Engineer: The target is a bacterial tyrosine protein phosphatase: MTTHVYWVEGPWLGRLAISPRPRGGDWLEDEVRSWQHAGLDVVVSLLTSDEIAELDLMQEAKLCQNHGLQFVSFPIVDRSVPSSQRNAIEVIKKLDEALTAGKNVIIHCRQGIGRAALIAAALLISSDIDAEAAIQRISTARGVAVPETPEQRKWVKDFVRKLATKLKV

The starting minibinder is: QKKSKEELKEELKEALKKFAEELEENPENKSILKNLEYGSNIDSRYQYAMQFRELFKGDEAFQKLVEAYERYQRELERQQQ

Here is the predicted structure of the unmutated complex.
């Protein structure tokens, strides 16, 4: 009974997905194999080190590597936003490059509603999709309203201005 | 035909899944199901299920879960020698 993958429509050659955290421990390799069989190439975890320990996910990176998946860690405190705007932009650029090159990317946090929605929305915004349209697209894909908090929603809307400034360089 | 440790572990996971599906069919077992699926450790899930052995005495899915665990445990003990 593997964790559900929620595909988000986007303009890239590759595909974007969000999900809740994978099952840990004795079920973690099943989750990684499921991602591999679904054709995913890049796995992004937004979990903090405390959550990784709590959820028994310490082997996720190694298991991904063993199954030919790239693993990217970008911790964001639960119900919050990235602590560094610069680091968030760098991660978004790398993920956008992967998607543009035809790689399939999955982003997970704990529930796949808050933090994962931030990064998914930022990726859509980086492809010139309006922030409200990006949020609505992700909400539709996930089946619930995203993201989780007003602070997270504000971060998504503010990201439009930050990205537009950088792109004009 | 002798099954590997990995095959026996997968059979145990399947037995846990079948038992969980049965629990889901009866709303009175909702809290048992929630707690059964909480942990990341297969032994811990089994031990939790065993707390309810009297309630599920004679239940086919529960009996198959016990049998799968015993086969898996015997293989673990064999490999540690």
């Amino acid at each position: 009974m593997t964790t559900h993958v929620y595909w988000v429509e986007g303009p890239w050659l590759g595909r974007l997905a969000i999900s809740p955290r994978p099952r840990g421990g004795d079920w973690l390799e099943d989750e990684v194999r499921s991602w591999q069989h679904a054709g995913l190439d890049v796995v992004v975890s937004l979990l903090t080190s405390d959550e990784i320990a709590e959820l028994d996910l310490m082997q996720e990176a190694k298991l991904c590597q063993n199954h030919g998946l790239q693993f990217v860690s970008f911790p964001i405190v639960d119900r919050s936003v990235p602590s560094s705007q610069r680091n968030a932009i760098e991660v978004i650029k790398k993920l956008d490059e992967a998607l543009t090159a035809g790689k399939n990317v999955i982003i997970h946090c704990r529930q796949g509603i808050g933090r994962a929605a931030l990064i998914a929305a930022a990726l859509l915004i980086s492809s010139d999709i309006d922030a409200e349209a990006a949020i609505q697209r992700i909400s539709t894909a996930r089946g619930v309203a995203v993201p989780e908090t007003p602070e997270q929603r504000k971060w998504v809307k503010d990201f439009v201005r930050k990205l537009a400034t950088k792109l004009k360089v | 035909q002798k099954k590997s440790k990995e095959e026996l572990k997968e059979e145990l996971k399947e037995a846990l899944k079948k038992f969980a599906e049965e629990l889901e069919e009866n709303p009175e077992n909702k809290s048992i199901l929630k707690n059964l699926e909480y942990g990341s450790n297969i032994d811990s899930r089994y031990q939790y299920a065993m707390q309810f052995r009297e309630l599920f005495k004679g239940d086919e899915a529960f009996q198959k879960l016990v049998e799968a665990y015993e086969r898996y445990q015997r293989e673990l003990e064999r490999q540690q020698q």

Analyst: All structures and binding effects here are computed estimates, untested by experiment.

Engineer: The first replacement is K34E, in helix 2 of a binder that has no reliable placement on the target. True or false: with K34E, predicted binding is weaker than at the start.

Analyst: False; it is predicted to bind better, and becomes the template, the best design so far, on which the next is built. Glu34 makes no lasting target contact, so the contacts don't explain the gain.

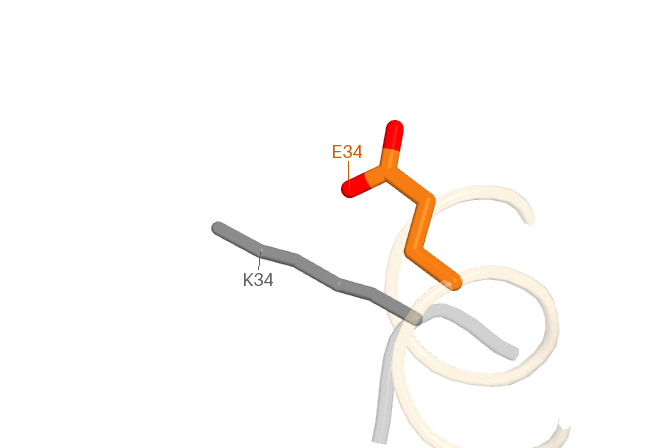
K34E, with the old side chain gray and the new one orange; target residues, blue in close-ups, are too distant to appear here. These views use one predicted model apiece and draw its polar contacts as dashes; some don't hold up in repeat predictions, and the text doesn't count them.

Engineer: E37Y changes a helix 2 glutamate that grazes the target's Met1. How does it fare against the template?

Analyst: Far worse in the prediction, so the template stays. The binder loses its reliable placement, leaving no contacts to interpret.

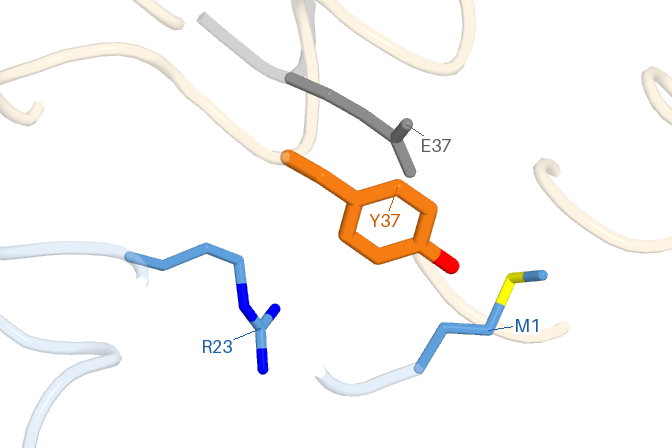
E37Y beside the target's Met1 and Arg23.

Engineer: Ser44, in the binder's helix 3, has no consistent target contact. Quick question: does S44K improve binding?

Analyst: No, predicted binding is far worse, and Ser44 stays. No dependable binding position emerges. The added positive charge may be unfavorable, though no contact shows that.

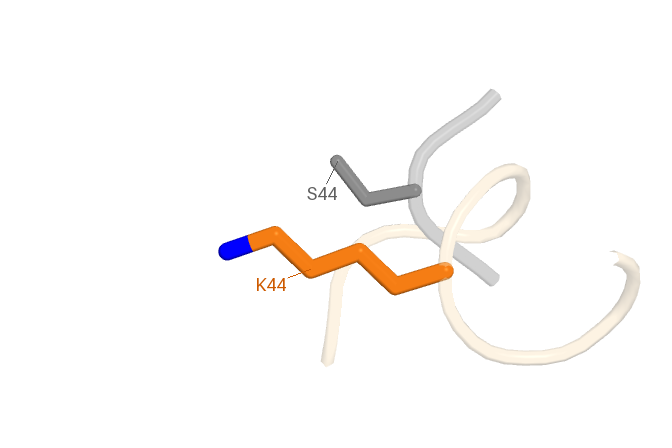
S44K, with no target residue nearby.

Engineer: Next is K17D/E37Y/I42V. The binder's Lys17, in helix 1, has no stable partner, and Glu37 grazes target Met1. Ile42, in helix 3, lies against target Asp26 and Trp27, with a backbone hydrogen bond to Asp26. I'm deciding whether to order this design. Does it bind better or worse?

Analyst: Better; predicted binding improves, making this the template. Asp17 forms a salt bridge with target Arg23 and a hydrogen bond to Trp27, both natural partners for a carboxylate. Val42 keeps isoleucine's contacts, Tyr37 has no steady partner, and binder Ser40 leaves target Gly24. Asp17 plausibly helps, but is not tested alone. E37Y, harmful by itself, is tolerated in this company.

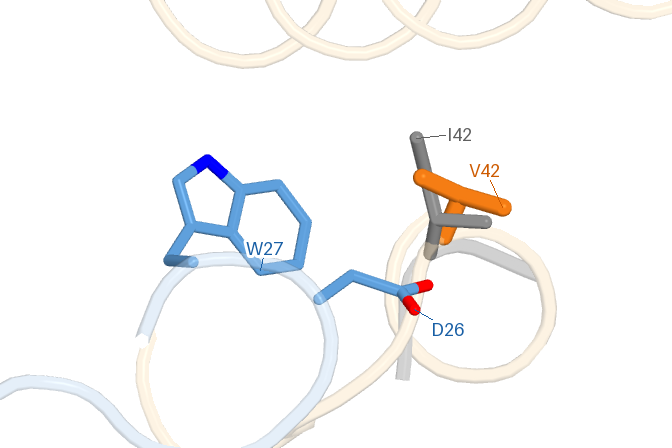
I42V beside the target's Asp26 and Trp27.

Engineer: D17R/E21Q/R45F replaces that aspartate, along with Glu21 in helix 1, which brushes target Met1, and Arg45 in helix 3, which rests on target Trp27. Determine whether binding rises.

Analyst: No, it is predicted to fall, and the template stands. Arg17 pairs with target Asp30 instead of Arg23 and Trp27, and Gln21 has no steady contact. Phe45 meets target Met1 and Trp27, and Tyr37 reaches target Arg23, but Ser40 loses target Asp56 and Val42 loses Trp27. The losses probably outweigh the gains, though no single replacement can be blamed.

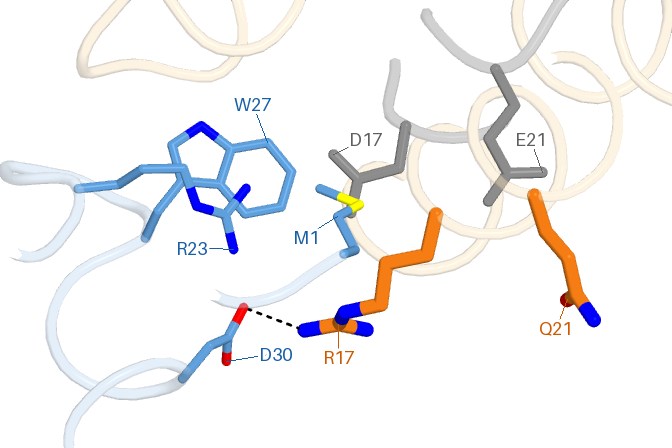
D17R and E21Q with the target's Met1, Arg23, Trp27 and Asp30.

Engineer: Glu10, in the binder's helix 1, sits near the target's similarly charged Asp30. True or false: with E10P, the binder no longer binds as well as the template.

Analyst: True, it is expected to bind less well, so Glu10 stays. Pro10 has no lasting target contact. It removes the charge, but lacks a backbone amide hydrogen and probably disturbs the helix.

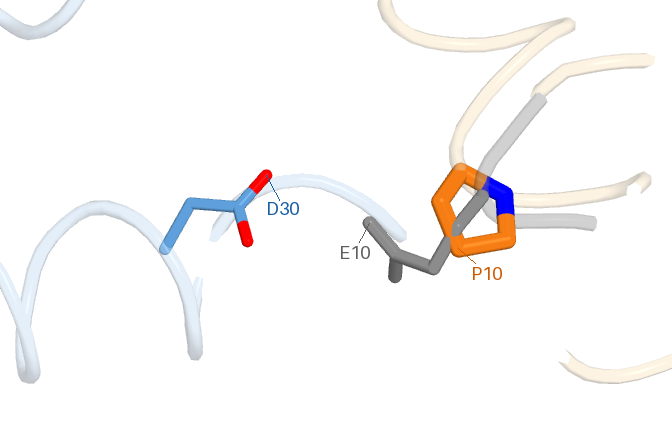
E10P near the target's Asp30.

Engineer: Gln73, in the binder's helix 4, has no regular target partner. Briefly, how does Q73K fare?

Analyst: About equally in the prediction, and the template is unchanged. Lys73 finds no partner either, which fits a position outside the interface.

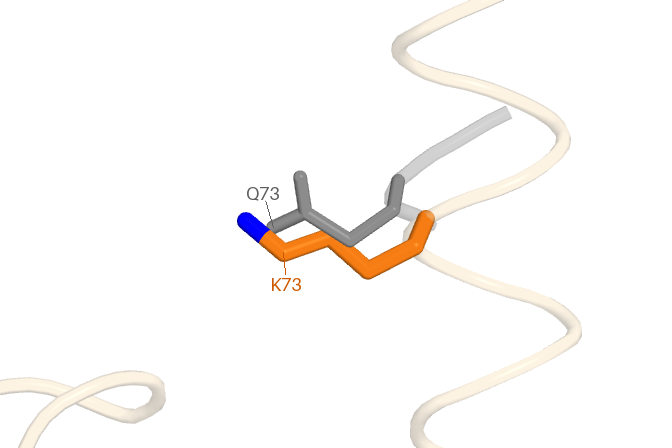
Q73K, with no target residue in range.

Engineer: The binder's Gly39 is a loop residue without steady target contact. Does G39A make it bind better?

Analyst: Yes, predicted binding goes up, and Ala39 joins the template. It lightly touches target Trp27, while binder Tyr38 gains contact with target Leu55 and a hydrogen bond to Arg110. Alanine is less flexible than glycine and may steady the loop.

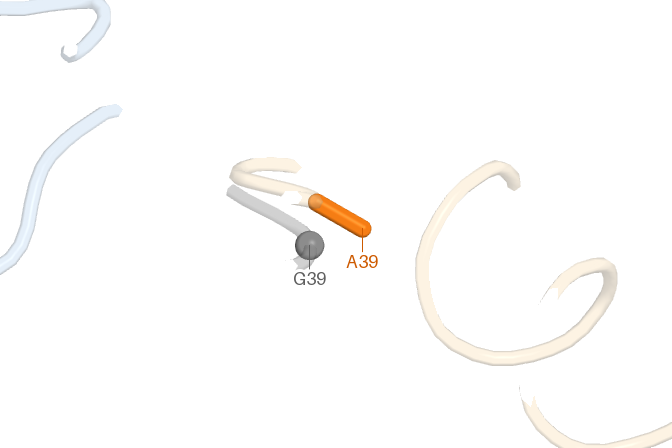
G39A, with no target residue close enough to draw.

Engineer: Leu16, in the binder's helix 1, leans on target Trp27. If I order L16M, should I expect better or worse binding?

Analyst: Better; modeled binding improves, and Met16 is carried forward. It leans on the same tryptophan, and its longer, more flexible side chain may fit the ring more closely.

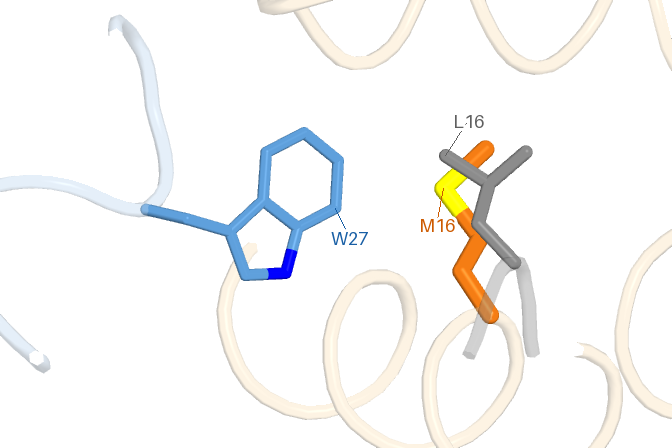
L16M beside the target's Trp27.

Engineer: Now D17K/Q47N/R71K. Binder Asp17 bonds with target Arg23, Trp27 and the Met1 backbone. Gln47 in helix 3 and Arg71 in helix 4 have no stable target partners. Determine whether binding rises.

Analyst: No, computed binding falls, so the template holds. Lys17 only skims target Met1, and Asn47 and Lys71 remain unengaged. Tyr37 gains hydrogen bonds to target Thr3, Tyr38 trades target Leu55 and Arg110 for Arg21, and Glu21 loses Met1. A positive charge facing Arg23 is a likely cause, though the other replacements may contribute.

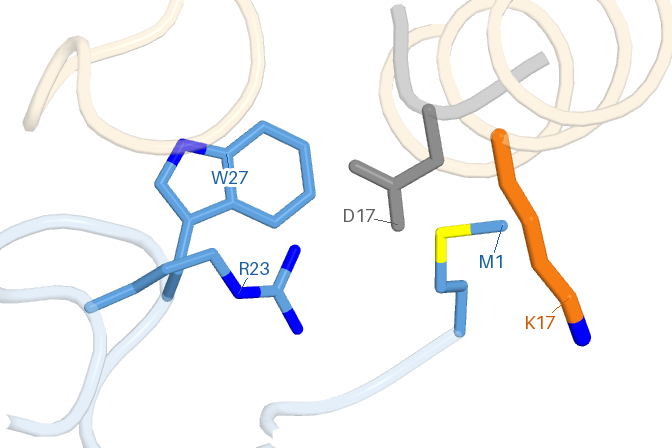
D17K with the target's Met1, Arg23 and Trp27.

Engineer: D17E/N41G/V42I changes the same aspartate, plus loop residue Asn41, which brushes target Asp26 and Trp27, and Val42, which bonds through its backbone to Asp26 and rests on Trp27. True or false: this design binds less well than the template.

Analyst: True, and by a large predicted margin, so it is dropped. Glu17 keeps the bonds to target Arg23 and Met1, and Gly41 and Ile42 still touch Asp26, but all three lose Trp27. Elsewhere, binder Lys9 loses its packing against Asp26, and contacts shift around target Met1 and Thr2. Losing the tryptophan may be the shared cost, even with every charge preserved.

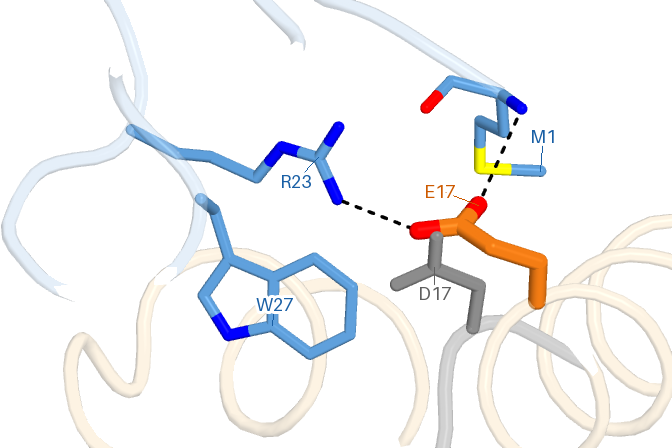
D17E with the target's Met1, Arg23 and Trp27.

Engineer: K13R/N41D/V42Y changes Asn41 and Val42 again, along with Lys13 in helix 1. That lysine hydrogen-bonds to the target's Asp26 backbone, lies along Trp27 and forms a salt bridge with Asp30. How does this design fare?

Analyst: Far worse by prediction, so the template remains. The binder has no reliable placement. Bulkier side chains may crowd the site, or Asp41 may repel target Asp26, but these effects can't be separated.

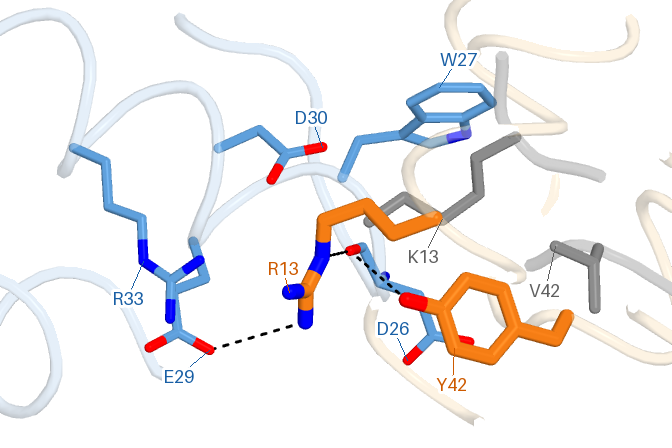
K13R and V42Y with the target's Asp26, Trp27, Glu29, Asp30 and Arg33.

Engineer: Tyr38, in the binder's helix 2, contacts target Leu55 and hydrogen-bonds to Arg110. Quick question: does Y38I improve binding?

Analyst: No, it is predicted to bind worse, and Tyr38 stays. Ile38 holds neither partner, presumably because it lacks tyrosine's reach and hydroxyl group.

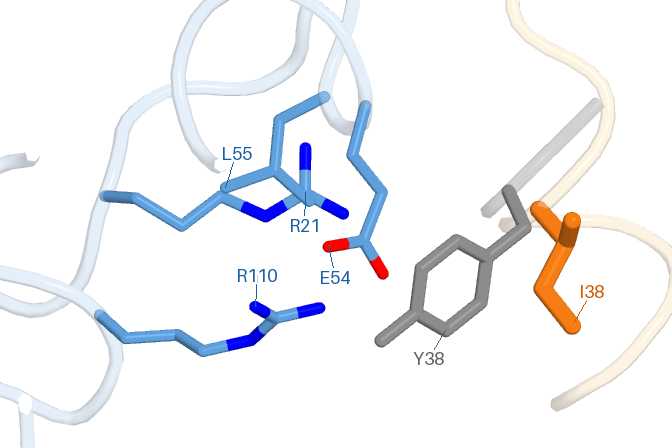
Y38I with the target's Arg21, Glu54, Leu55 and Arg110.

Engineer: I'm considering ordering E10I, which replaces the glutamate near target Asp30. Is it better or worse than the template?

Analyst: Neither; predicted binding is about the same, so Glu10 remains. Ile10 has no steady target contact. Removing the repulsion apparently gains little, which also suggests that proline's earlier cost comes from its effect on the backbone.

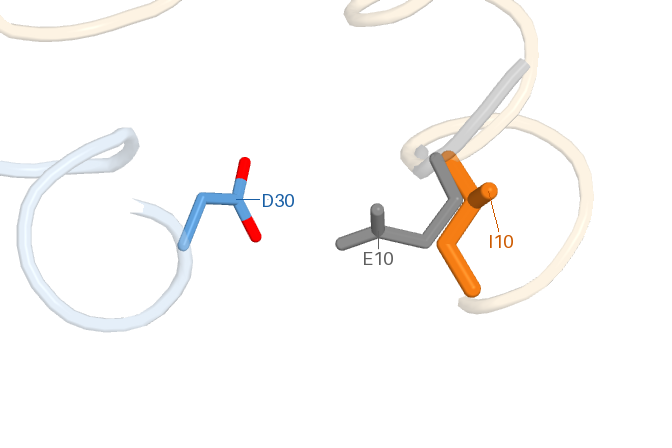
E10I near the target's Asp30.

Engineer: Binder Val42 rests on target Trp27 and makes a backbone hydrogen bond to Asp26. Determine whether binding rises after V42P.

Analyst: No, it falls steeply in the prediction, and Val42 is kept. Pro42 still meets Trp27 but loses the bond, as expected for a backbone nitrogen with no hydrogen to donate. Tyr38 also loses target Leu55 and Arg110, while Tyr37 gains target Thr2 and Thr3. The missing backbone bond is the likeliest cause.

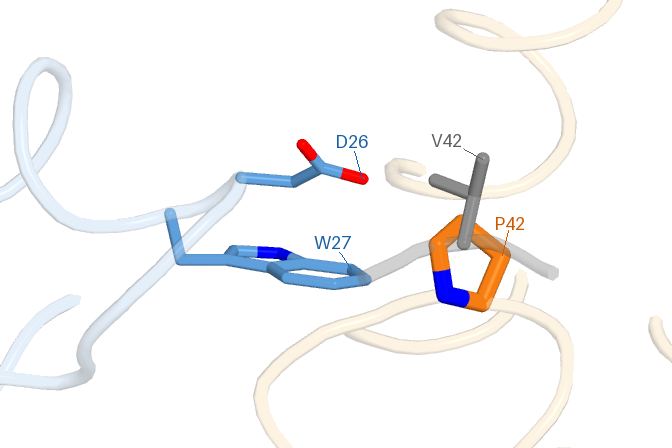
V42P beside the target's Asp26 and Trp27.

Engineer: Asn41, in the binder's loop, lightly touches target Asp26 and Trp27. True or false: with N41S, binding falls below the template's.

Analyst: False; it is predicted to bind better, and becomes the template. Ser41 keeps the same light contacts. Tyr37 settles against target Thr2 and hydrogen-bonds to the Thr2 and Thr3 backbones, while Tyr38 releases target Leu55 and Arg110. The same shift accompanies V42P, so it can't explain the gain alone. The smaller serine may suit the loop's shape.

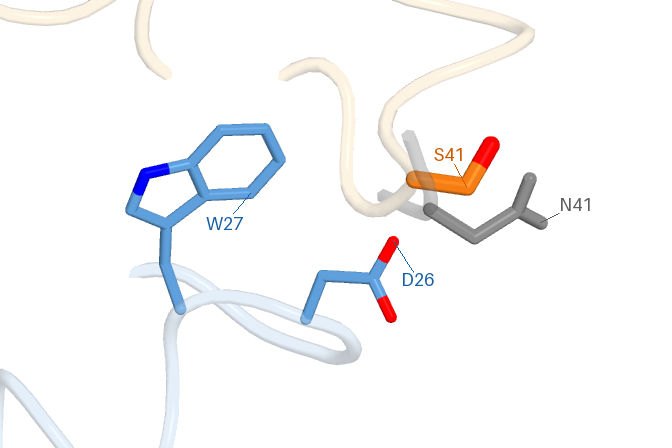
N41S beside the target's Asp26 and Trp27.

Engineer: N26D/R53P/E54D changes the binder's Asn26, in a loop, and its Arg53 and Glu54, in helix 3. None consistently touches the target. How does it fare?

Analyst: It fares worse in the prediction and is set aside. The new residues don't engage the target either. Proline and aspartate may weaken helix 3, but the contacts offer no explanation.

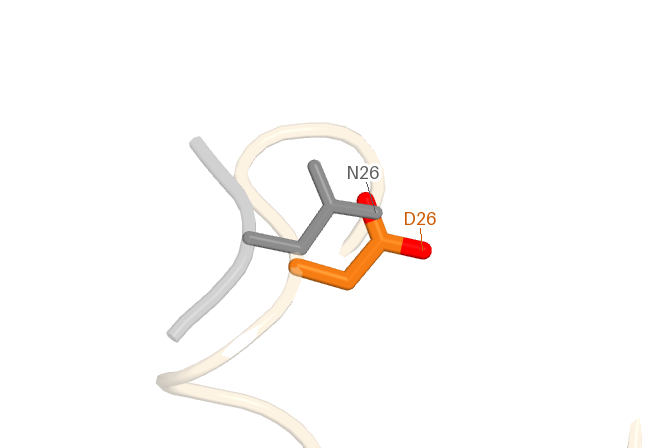
N26D, with no target residue nearby.

Engineer: The binder's Asp59 lies in a loop, with no lasting target contact. Does D59S make it bind better?

Analyst: No, predicted binding is far worse, so Asp59 stays. Ser59 has no target partner either. Tyr37 loses its hold on target Thr2 and the Thr3 backbone, while Asp17 gains the target's Met1 backbone and Tyr38 meets target Glu54 and Leu55. An indirect effect on the fold is possible, but the size of the drop is unexplained.

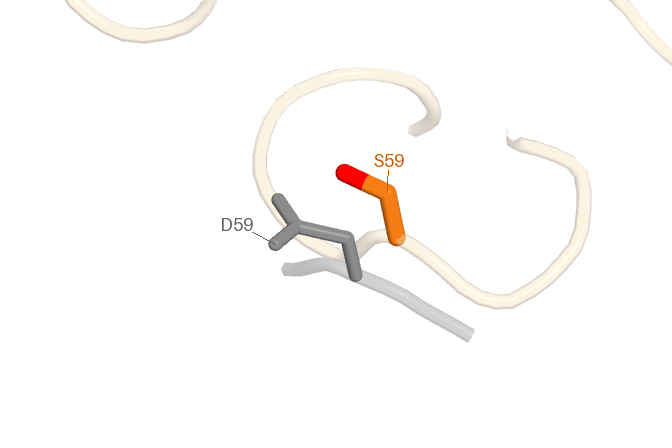
D59S, with no target residue in range.

Engineer: Which design is best overall?

Analyst: The one carrying L16M/K17D/K34E/E37Y/G39A/N41S/I42V. It has a confidently modeled interface and is predicted to bind far better than the start: QKKSKEELKEELKEAMDKFAEELEENPENKSILENLYYASSVDSRYQYAMQFRELFKGDEAFQKLVEAYERYQRELERQQQ

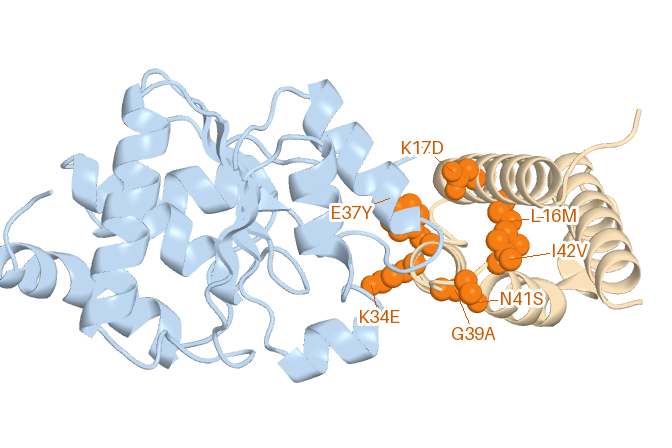
The final complex, with the target pale blue, the binder pale orange and side chains that differ from the start as orange spheres.

Engineer: What does this target want from a binder?

Analyst: The predictions favor surrounding the target's Trp27 and pairing with the charges beside it. The binder's Lys13, Met16, Val42 and Arg45 lie against that tryptophan, with methionine preferred to leucine at 16. Lys9 and Lys13 supply positive charges for target Asp26 and Asp30, respectively. At binder position 17, a short acidic side chain reaches both target Arg23 and Trp27, though that evidence comes from combined replacements. Position 42 appears to need a backbone able to donate a hydrogen bond to Asp26.

Around that center, the models favor tyrosines and small loop residues. Binder Tyr37 covers the target's Met1 to Thr3 and Arg23, although it is harmful when first introduced alone, and Tyr38 meets target Arg21 and Arg23. Ser40 hydrogen-bonds to target Asp26 and Asp56, with alanine favored at 39 and serine at 41.

The predictions disfavor proline at binder positions 10 and 42, isoleucine at 38, and designs with a positive charge at 17. They also favor keeping Glu34, Ser44 and Asp59, even though none of these steadily touches the target.